Designing a minibinder against a molybdenum-binding protein

The starting design is a 65-residue minibinder that rests two helices against a largely helical face of the molybdenum-binding protein from Desulfomonile tiedjei. Every structure and every change in binding here is computed, not measured.

Target sequence: MVLRVRSKIWIENDKGQLVIGTGRLRILQTILETGSINKAAQKLKQPFRAVWGKIKATEERCGFKIVERTSEGSKLTREGLELLWTYTRLRNRCEKFTDTQFSDLFGTSATTQDPKDTAEH

Starting binder sequence: EEEEEEEENERLMKYSIKYFVDYYKSSGKSSEKKLKSLLKILFKLFEDMGISEKEALKMFKKALQ

Predicted starting complex, target first:
Amino acid sequence: MVLRVRSKIWIENDKGQLVIGTGRLRILQTILETGSINKAAQKLKQPFRAVWGKIKATEERCGFKIVERTSEGSKLTREGLELLWTYTRLRNRCEKFTDTQFSDLFGTSATTQDPKDTAEH
Amino acid sequence: EEEEEEEENERLMKYSIKYFVDYYKSSGKSSEKKLKSLLKILFKLFEDMGISEKEALKMFKKALQ
């Protein structure tokens, strides 16, 4: 049997409200790719109002705009792109660290902390 | 599943490079300091995803034309 670790990271404001996590990261990524909130909603299979509401909530909670309108759709603001990048780096680094710690603590011998009769190899 | 993550990472990098190129061009005043600041953030993300700085710069130049 093989075990693996998984982790989730999200960022809250000082009122404990969700600013960004994996779900909103995917929304921002998809807007970056499609250039349209409507197309992003379609690709994510979420109602437009739900995607729009999550964007507006994040903007209110972090205090800056993350999406702006264009003549043909929507694009991330500079701040929105920086939020996307910074969160992605944080998540990637935390996941790698968590994986490393899992290997160290749970490797092939979760019982190495107890000097029982573990077979030496 | 790992192949899907690698493909998604490549798409994210491609579209992020396109965005940086567009942002760099559209700013009216394309300063070297602004470019270096944006590229520094971009290259550090690519490093975390296993892409070299050399490869990332090559992708940027291609998109810049």

On the binder's first helix, R11 forms a salt bridge with target E33, L12 lies against target L84, and Y15 and Y19 meet target L32. Y19 also hydrogen-bonds to the backbone of target L76. Binder residues S16, F20, I41, L42 and L45 gather from both helices around target W85, while D48, on the binder's second helix, pairs with target R89 and R93. Each trial makes replacements in the incumbent, the best design so far, and is judged against it.

1. How does predicted binding respond to K44->E together with D48->H? It is greatly impaired. Binder K44 sits against the like-charged target R89, so a glutamate looks attractive there, but histidine removes the negative charge that pairs with target R89 and R93. Losing those salt bridges may outweigh any gain. The variant cannot be placed reliably, however, and neither replacement can be blamed alone.

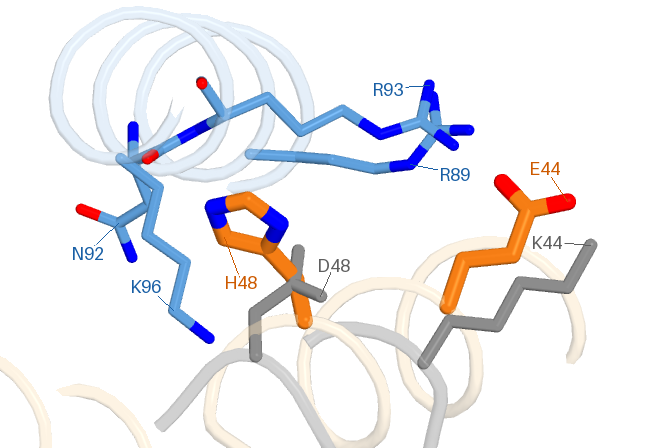
K44->E and D48->H near target R89, N92, R93 and K96, with old side chains in gray, new ones in orange and target residues in blue. Dashes in these pictures mark polar contacts in a single prediction; only those that persist from model to model count as bonds in the text.

2. Is S16->A predicted to be beneficial, detrimental or neutral? Strongly detrimental. The binder's serine rests against target W85, and with alanine the complex has no dependable arrangement. Since only a hydroxyl is removed, that small polar group probably matters beside the tryptophan.

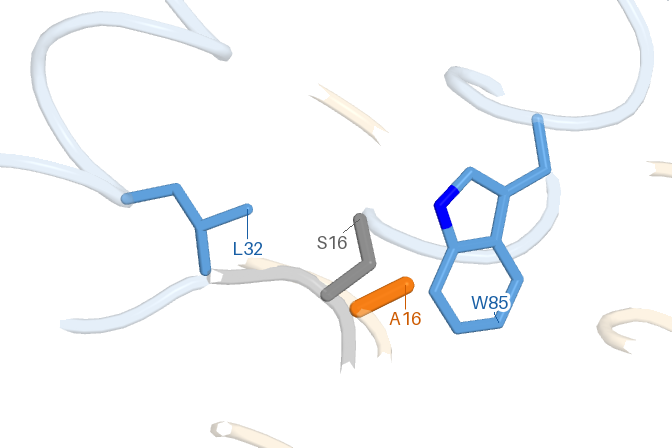
S16->A with target L32 and W85.

3. What affinity change is expected from R11->F? A large decrease. Phenylalanine removes a positive charge from near target K43, but it cannot make the arginine's salt bridge with target E33. Where the variant sits is uncertain, so we can only infer that the attraction is worth more than the repulsion costs.

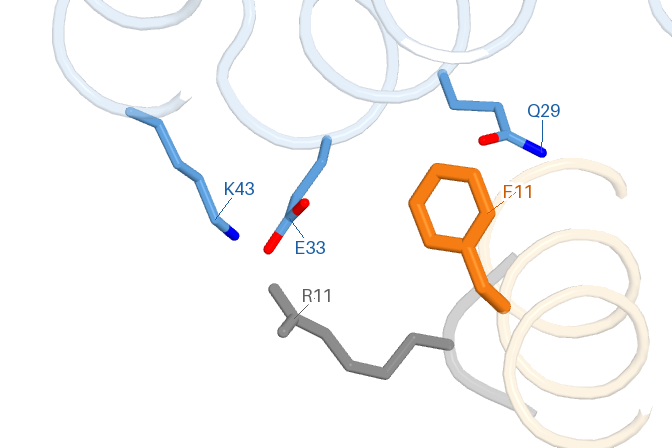
R11->F beside target Q29, E33 and K43.

4. What do F20->Y and L38->M together do to modelled binding? They impair it severely. Binder F20 lies against target L81 and W85, while binder L38 only grazes target R78. An added hydroxyl may be awkward in that nonpolar patch, or the flexible methionine may unsettle the packing. With no trustworthy placement for the variant, the cause stays open.

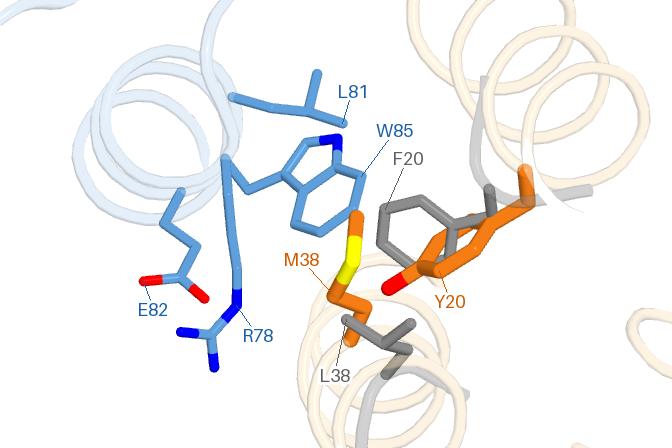
F20->Y and L38->M among target R78, L81, E82 and W85.

5. Would you call L12->S helpful, harmful or neutral? The prediction is harmful, and the starting design remains the incumbent. The binder's leucine makes a hydrophobic contact with target L84, which a short, polar serine is poorly suited to keep. That is a likely explanation, though the variant's position on the target is unresolved.

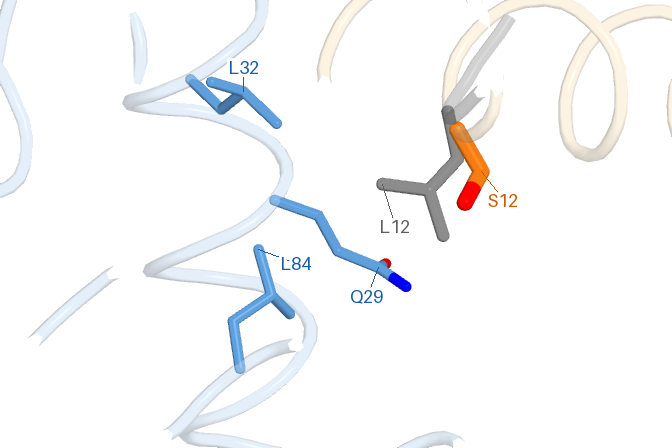
L12->S, laid onto the earlier design's pose, with target Q29, L32 and L84.

6. How does computed binding fare with Y15->A and I41->K? It improves, and both replacements enter the incumbent. Binder A15 still touches target L32 and E33, so those contacts need no aromatic ring. Binder K41 keeps the contact with target W85 and adds packing and a salt bridge with target E82, as suits a long hydrocarbon chain with a charged tip. The binder's first helix also gains contacts, from E8 and L12 to target Q29 and from R11 to target E33. Either replacement, or both, could be responsible.

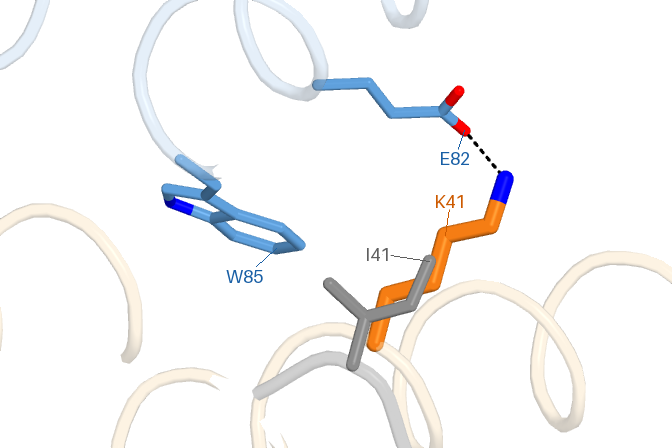
I41->K with target E82 and W85.

7. Is the pairing of L38->I and K44->N beneficial, detrimental or neutral? Highly detrimental, by prediction. In the incumbent, binder L38 leans on target W85 and binder K44 on target R89. Isoleucine branches closer to the backbone, asparagine is shorter, and both favor a helix less than the residues they replace. Either could disturb the second helix, but no reliable structure of the complex tells us which.

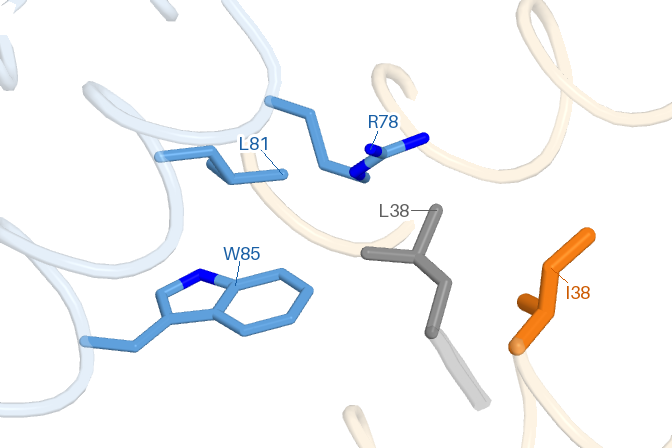
L38->I, overlaid on the earlier design's pose, with target R78, L81 and W85.

8. Which way is affinity expected to move with E8->N? Upward, and N8 is carried forward. The backbone hydrogen bond with target Q29 survives, and the asparagine adds a side-chain hydrogen bond to the same residue. Its short amide, able both to donate and to accept, seems well matched to that glutamine. Elsewhere, binder L38 settles against target R78, although binder K41 now comes near that arginine's like charge.

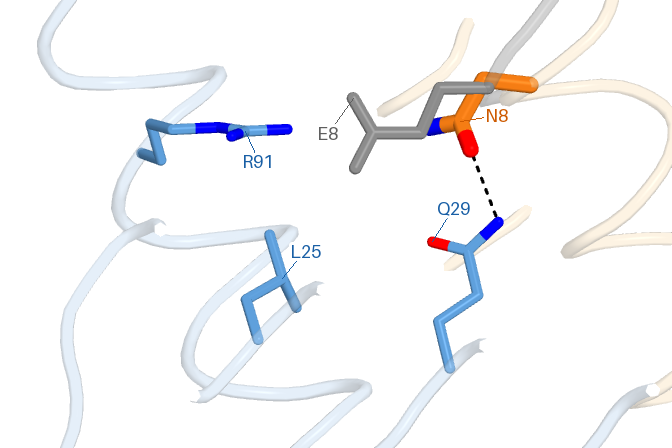
E8->N near target L25, Q29 and R91.

9. What becomes of predicted binding with L45->V? It is greatly impaired. The binder's leucine spans target W85, T88 and R89, whereas valine misses T88. The binder also shifts, losing the side-chain bond from its N8 to target Q29 and the packing of its R11 and K44 against target E33 and R89. Leucine's extra reach apparently helps seat both helices.

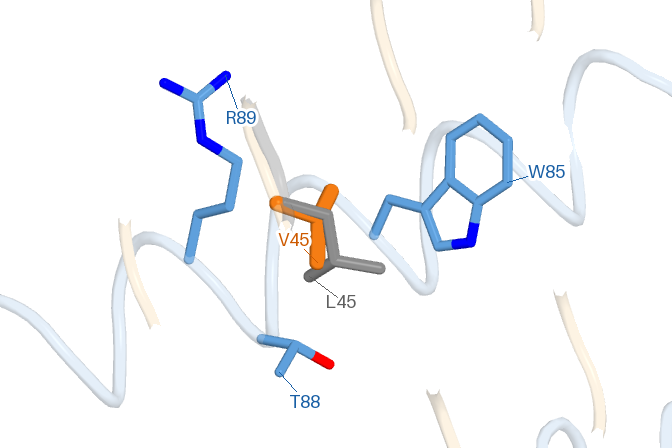
L45->V with target W85, T88 and R89.

10. Does N8->I count as a gain, a loss or neither? A large predicted loss. Isoleucine keeps the backbone hydrogen bond with target Q29, but its hydrocarbon side chain cannot supply the asparagine's additional bond. This supports the inference that the amide itself is valuable here.

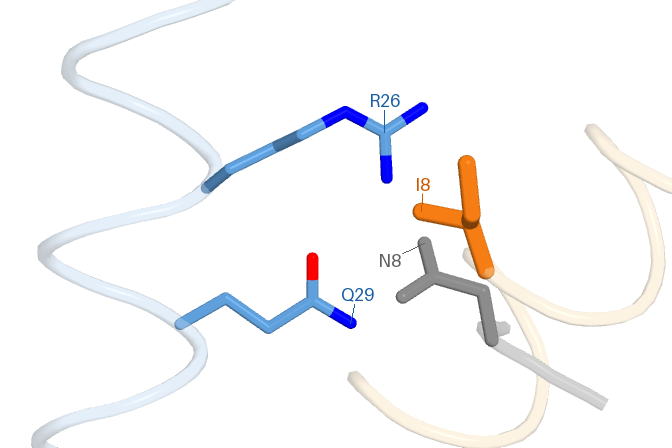
N8->I beside target R26 and Q29.

11. What is the expected affinity change for E1->V? None to speak of, so the incumbent stays. This residue lies in a loop at the binder's tip, and in this comparison neither glutamate nor valine holds a lasting contact with the target. That probably explains why so different a side chain is tolerated.

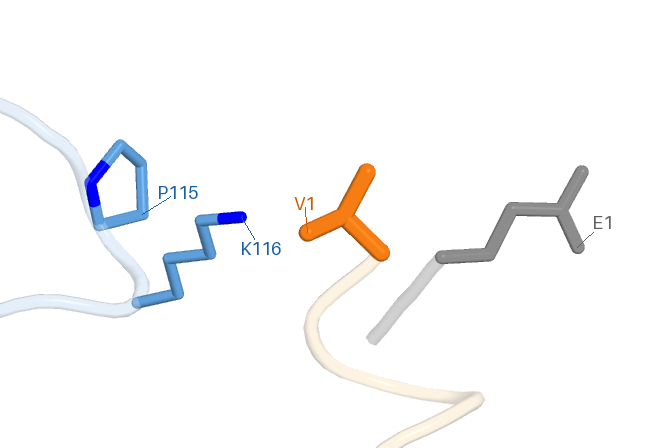
E1->V with target P115 and K116.

12. How would you describe modelled binding after E2->K and R11->V? Severely impaired. Binder position 2 has no persistent partner either way, but V11 gives up the salt bridge and only brushes target E33. Binder N8 and Y19 lose hydrogen bonds to target Q29 and L76, and binder L38 leaves target R78, although Y19 gains contact with target W85. The result for R11->F points toward the missing arginine, without clearing E2->K.

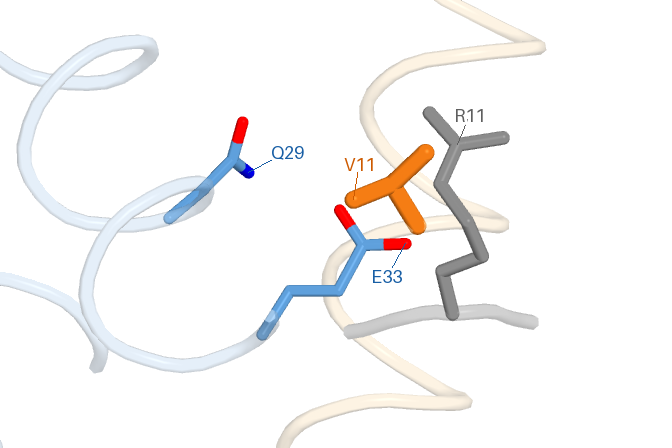
R11->V near target Q29 and E33.

13. Are E1->Q and N8->Y together favorable, unfavorable or neutral? They are predicted to be unfavorable. Binder position 1 has no stable contact before or after. The new tyrosine lies against target Q29 and hydrogen-bonds to it and to target T88, but the backbone bond with Q29 disappears. Binder K44 and L45 also lose their packing against target R89 and T88, respectively. The bulky ring may win its contacts at the expense of the wider fit.

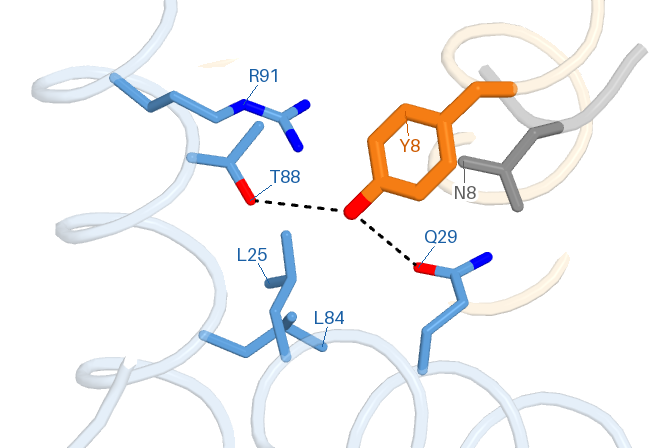
N8->Y among target L25, Q29, L84, T88 and R91.

14. What should we expect of affinity with F20->V? A large predicted increase, and this variant becomes the incumbent. Although binder F20 touches the target in the starting design, by now it has no consistent contact, whereas valine fits against target W85. A compact hydrophobic group may suit the space beside the tryptophan better than a ring does, which would also agree with the earlier trial containing F20->Y.

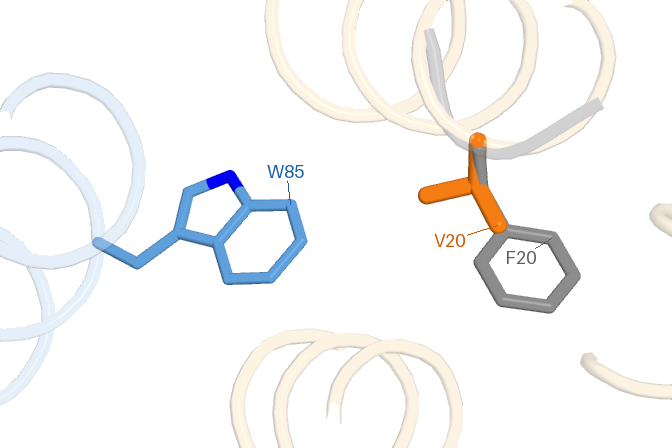
F20->V beside target W85.

15. How does computed binding respond to K34->D with K44->A? It is essentially unchanged, and neither replacement is kept. Binder position 34 hydrogen-bonds with target R78 through the backbone, so that bond survives the reversal of charge. Binder A44 only skims target R89, where lysine makes fuller contact, at little apparent cost.

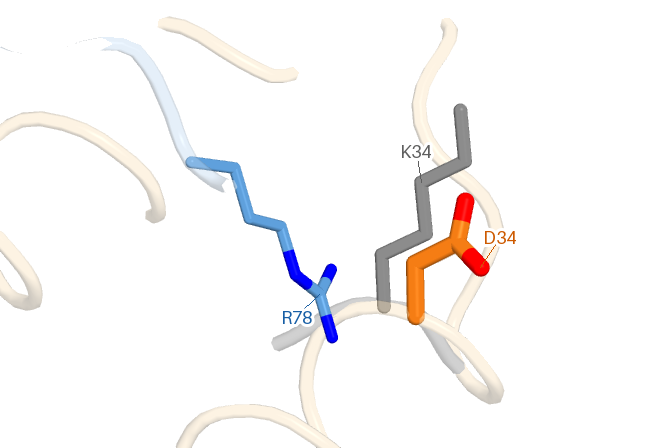
K34->D with target R78.

16. Is Y23->F with K44->A beneficial, detrimental or neutral? Neutral in the prediction, so the incumbent holds. Binder Y23 has only a glancing contact with target R78, and phenylalanine has none that lasts. Binder K34 loses its backbone bond with R78, and binder A44 again scarcely reaches target R89. These contacts appear to be peripheral.

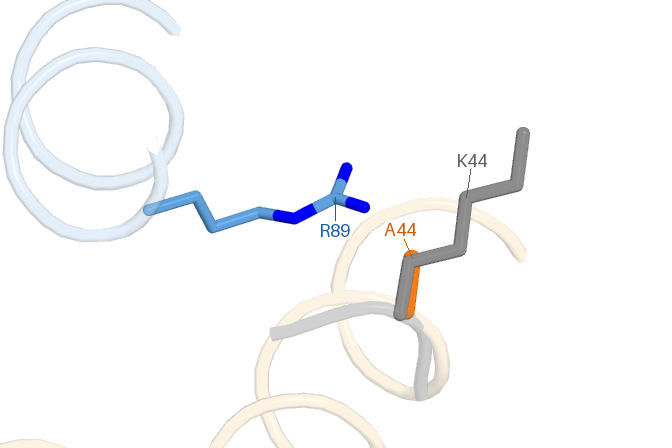
K44->A beside target R89.

17. What affinity change is expected from K44->A alone? Hardly any, and the incumbent keeps its lysine. Alanine gives up most of the contact with target R89 but also removes a positive charge beside it, so the effects may cancel or simply be small. In hindsight, this casts suspicion on D48->H and L38->I in the earlier pairs, though those trials put other residues at binder position 44, in other backgrounds.

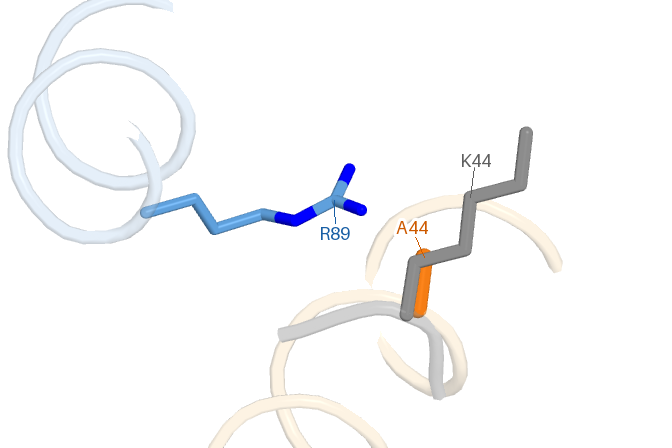
K44->A with target R89.

18. What happens to predicted binding with N8->M and Y19->K? It is greatly impaired. Binder M8 retains only the backbone bond with target Q29. Binder K19 still touches target L32 and L81 and bonds to the backbone of target L76, but it loses the packing against L76 and brings a positive charge near target K75. Both replacements have plausible costs, and this trial cannot separate them.

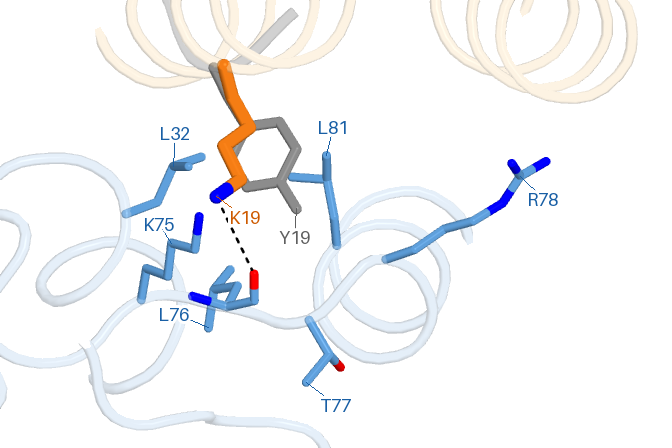
Y19->K among target L32, K75, L76, T77, R78 and L81.

The best design overall is the incumbent from trial 14, carrying E8->N, Y15->A, F20->V and I41->K. It is predicted to bind far better than the starting design, and its interface is modelled with confidence.

Final binder sequence: EEEEEEENNERLMKASIKYVVDYYKSSGKSSEKKLKSLLKKLFKLFEDMGISEKEALKMFKKALQ

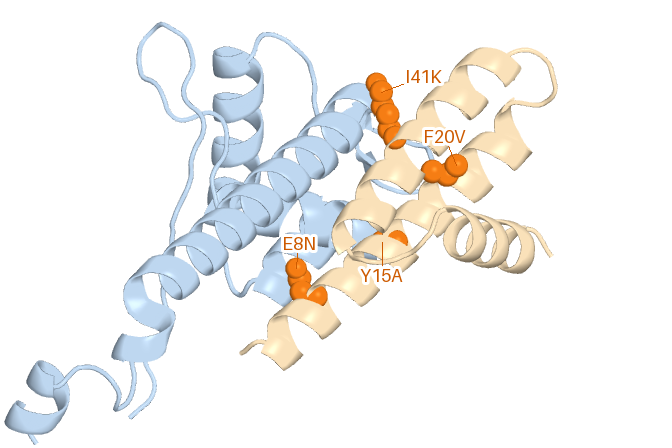
The whole final complex, with the target in pale blue, the binder in pale orange and side chains that differ from the start as orange spheres.

What, then, does this target want from a binder? The predictions favor a close fit around target W85, supplied by binder S16, V20, L38, K41, L42 and L45. Size matters in both directions: compact valine is preferred at position 20, while position 45 needs the reach of leucine. Position 16 favors serine, which hydrogen-bonds to W85 in the final model. Nearby, binder L12 covers target L84, and binder Y19 lies against target L32, L76 and L81.

Around that center, the predictions favor matched polar partners, most clearly binder N8 for target Q29 and binder R11 for target E33. Binder K41 facing target E82, binder D48 facing target R89 and R93, and the binder's small A15 also belong to the favored design, although, like L38 and Y19, they are tested only in paired replacements. Binder positions 1, 23 and 34 tolerate the replacements tried, and position 44 tolerates alanine. The changes to avoid are trading the binder's N8 or R11 for a hydrophobic side chain, removing the hydroxyl of S16, and shortening L12 or L45.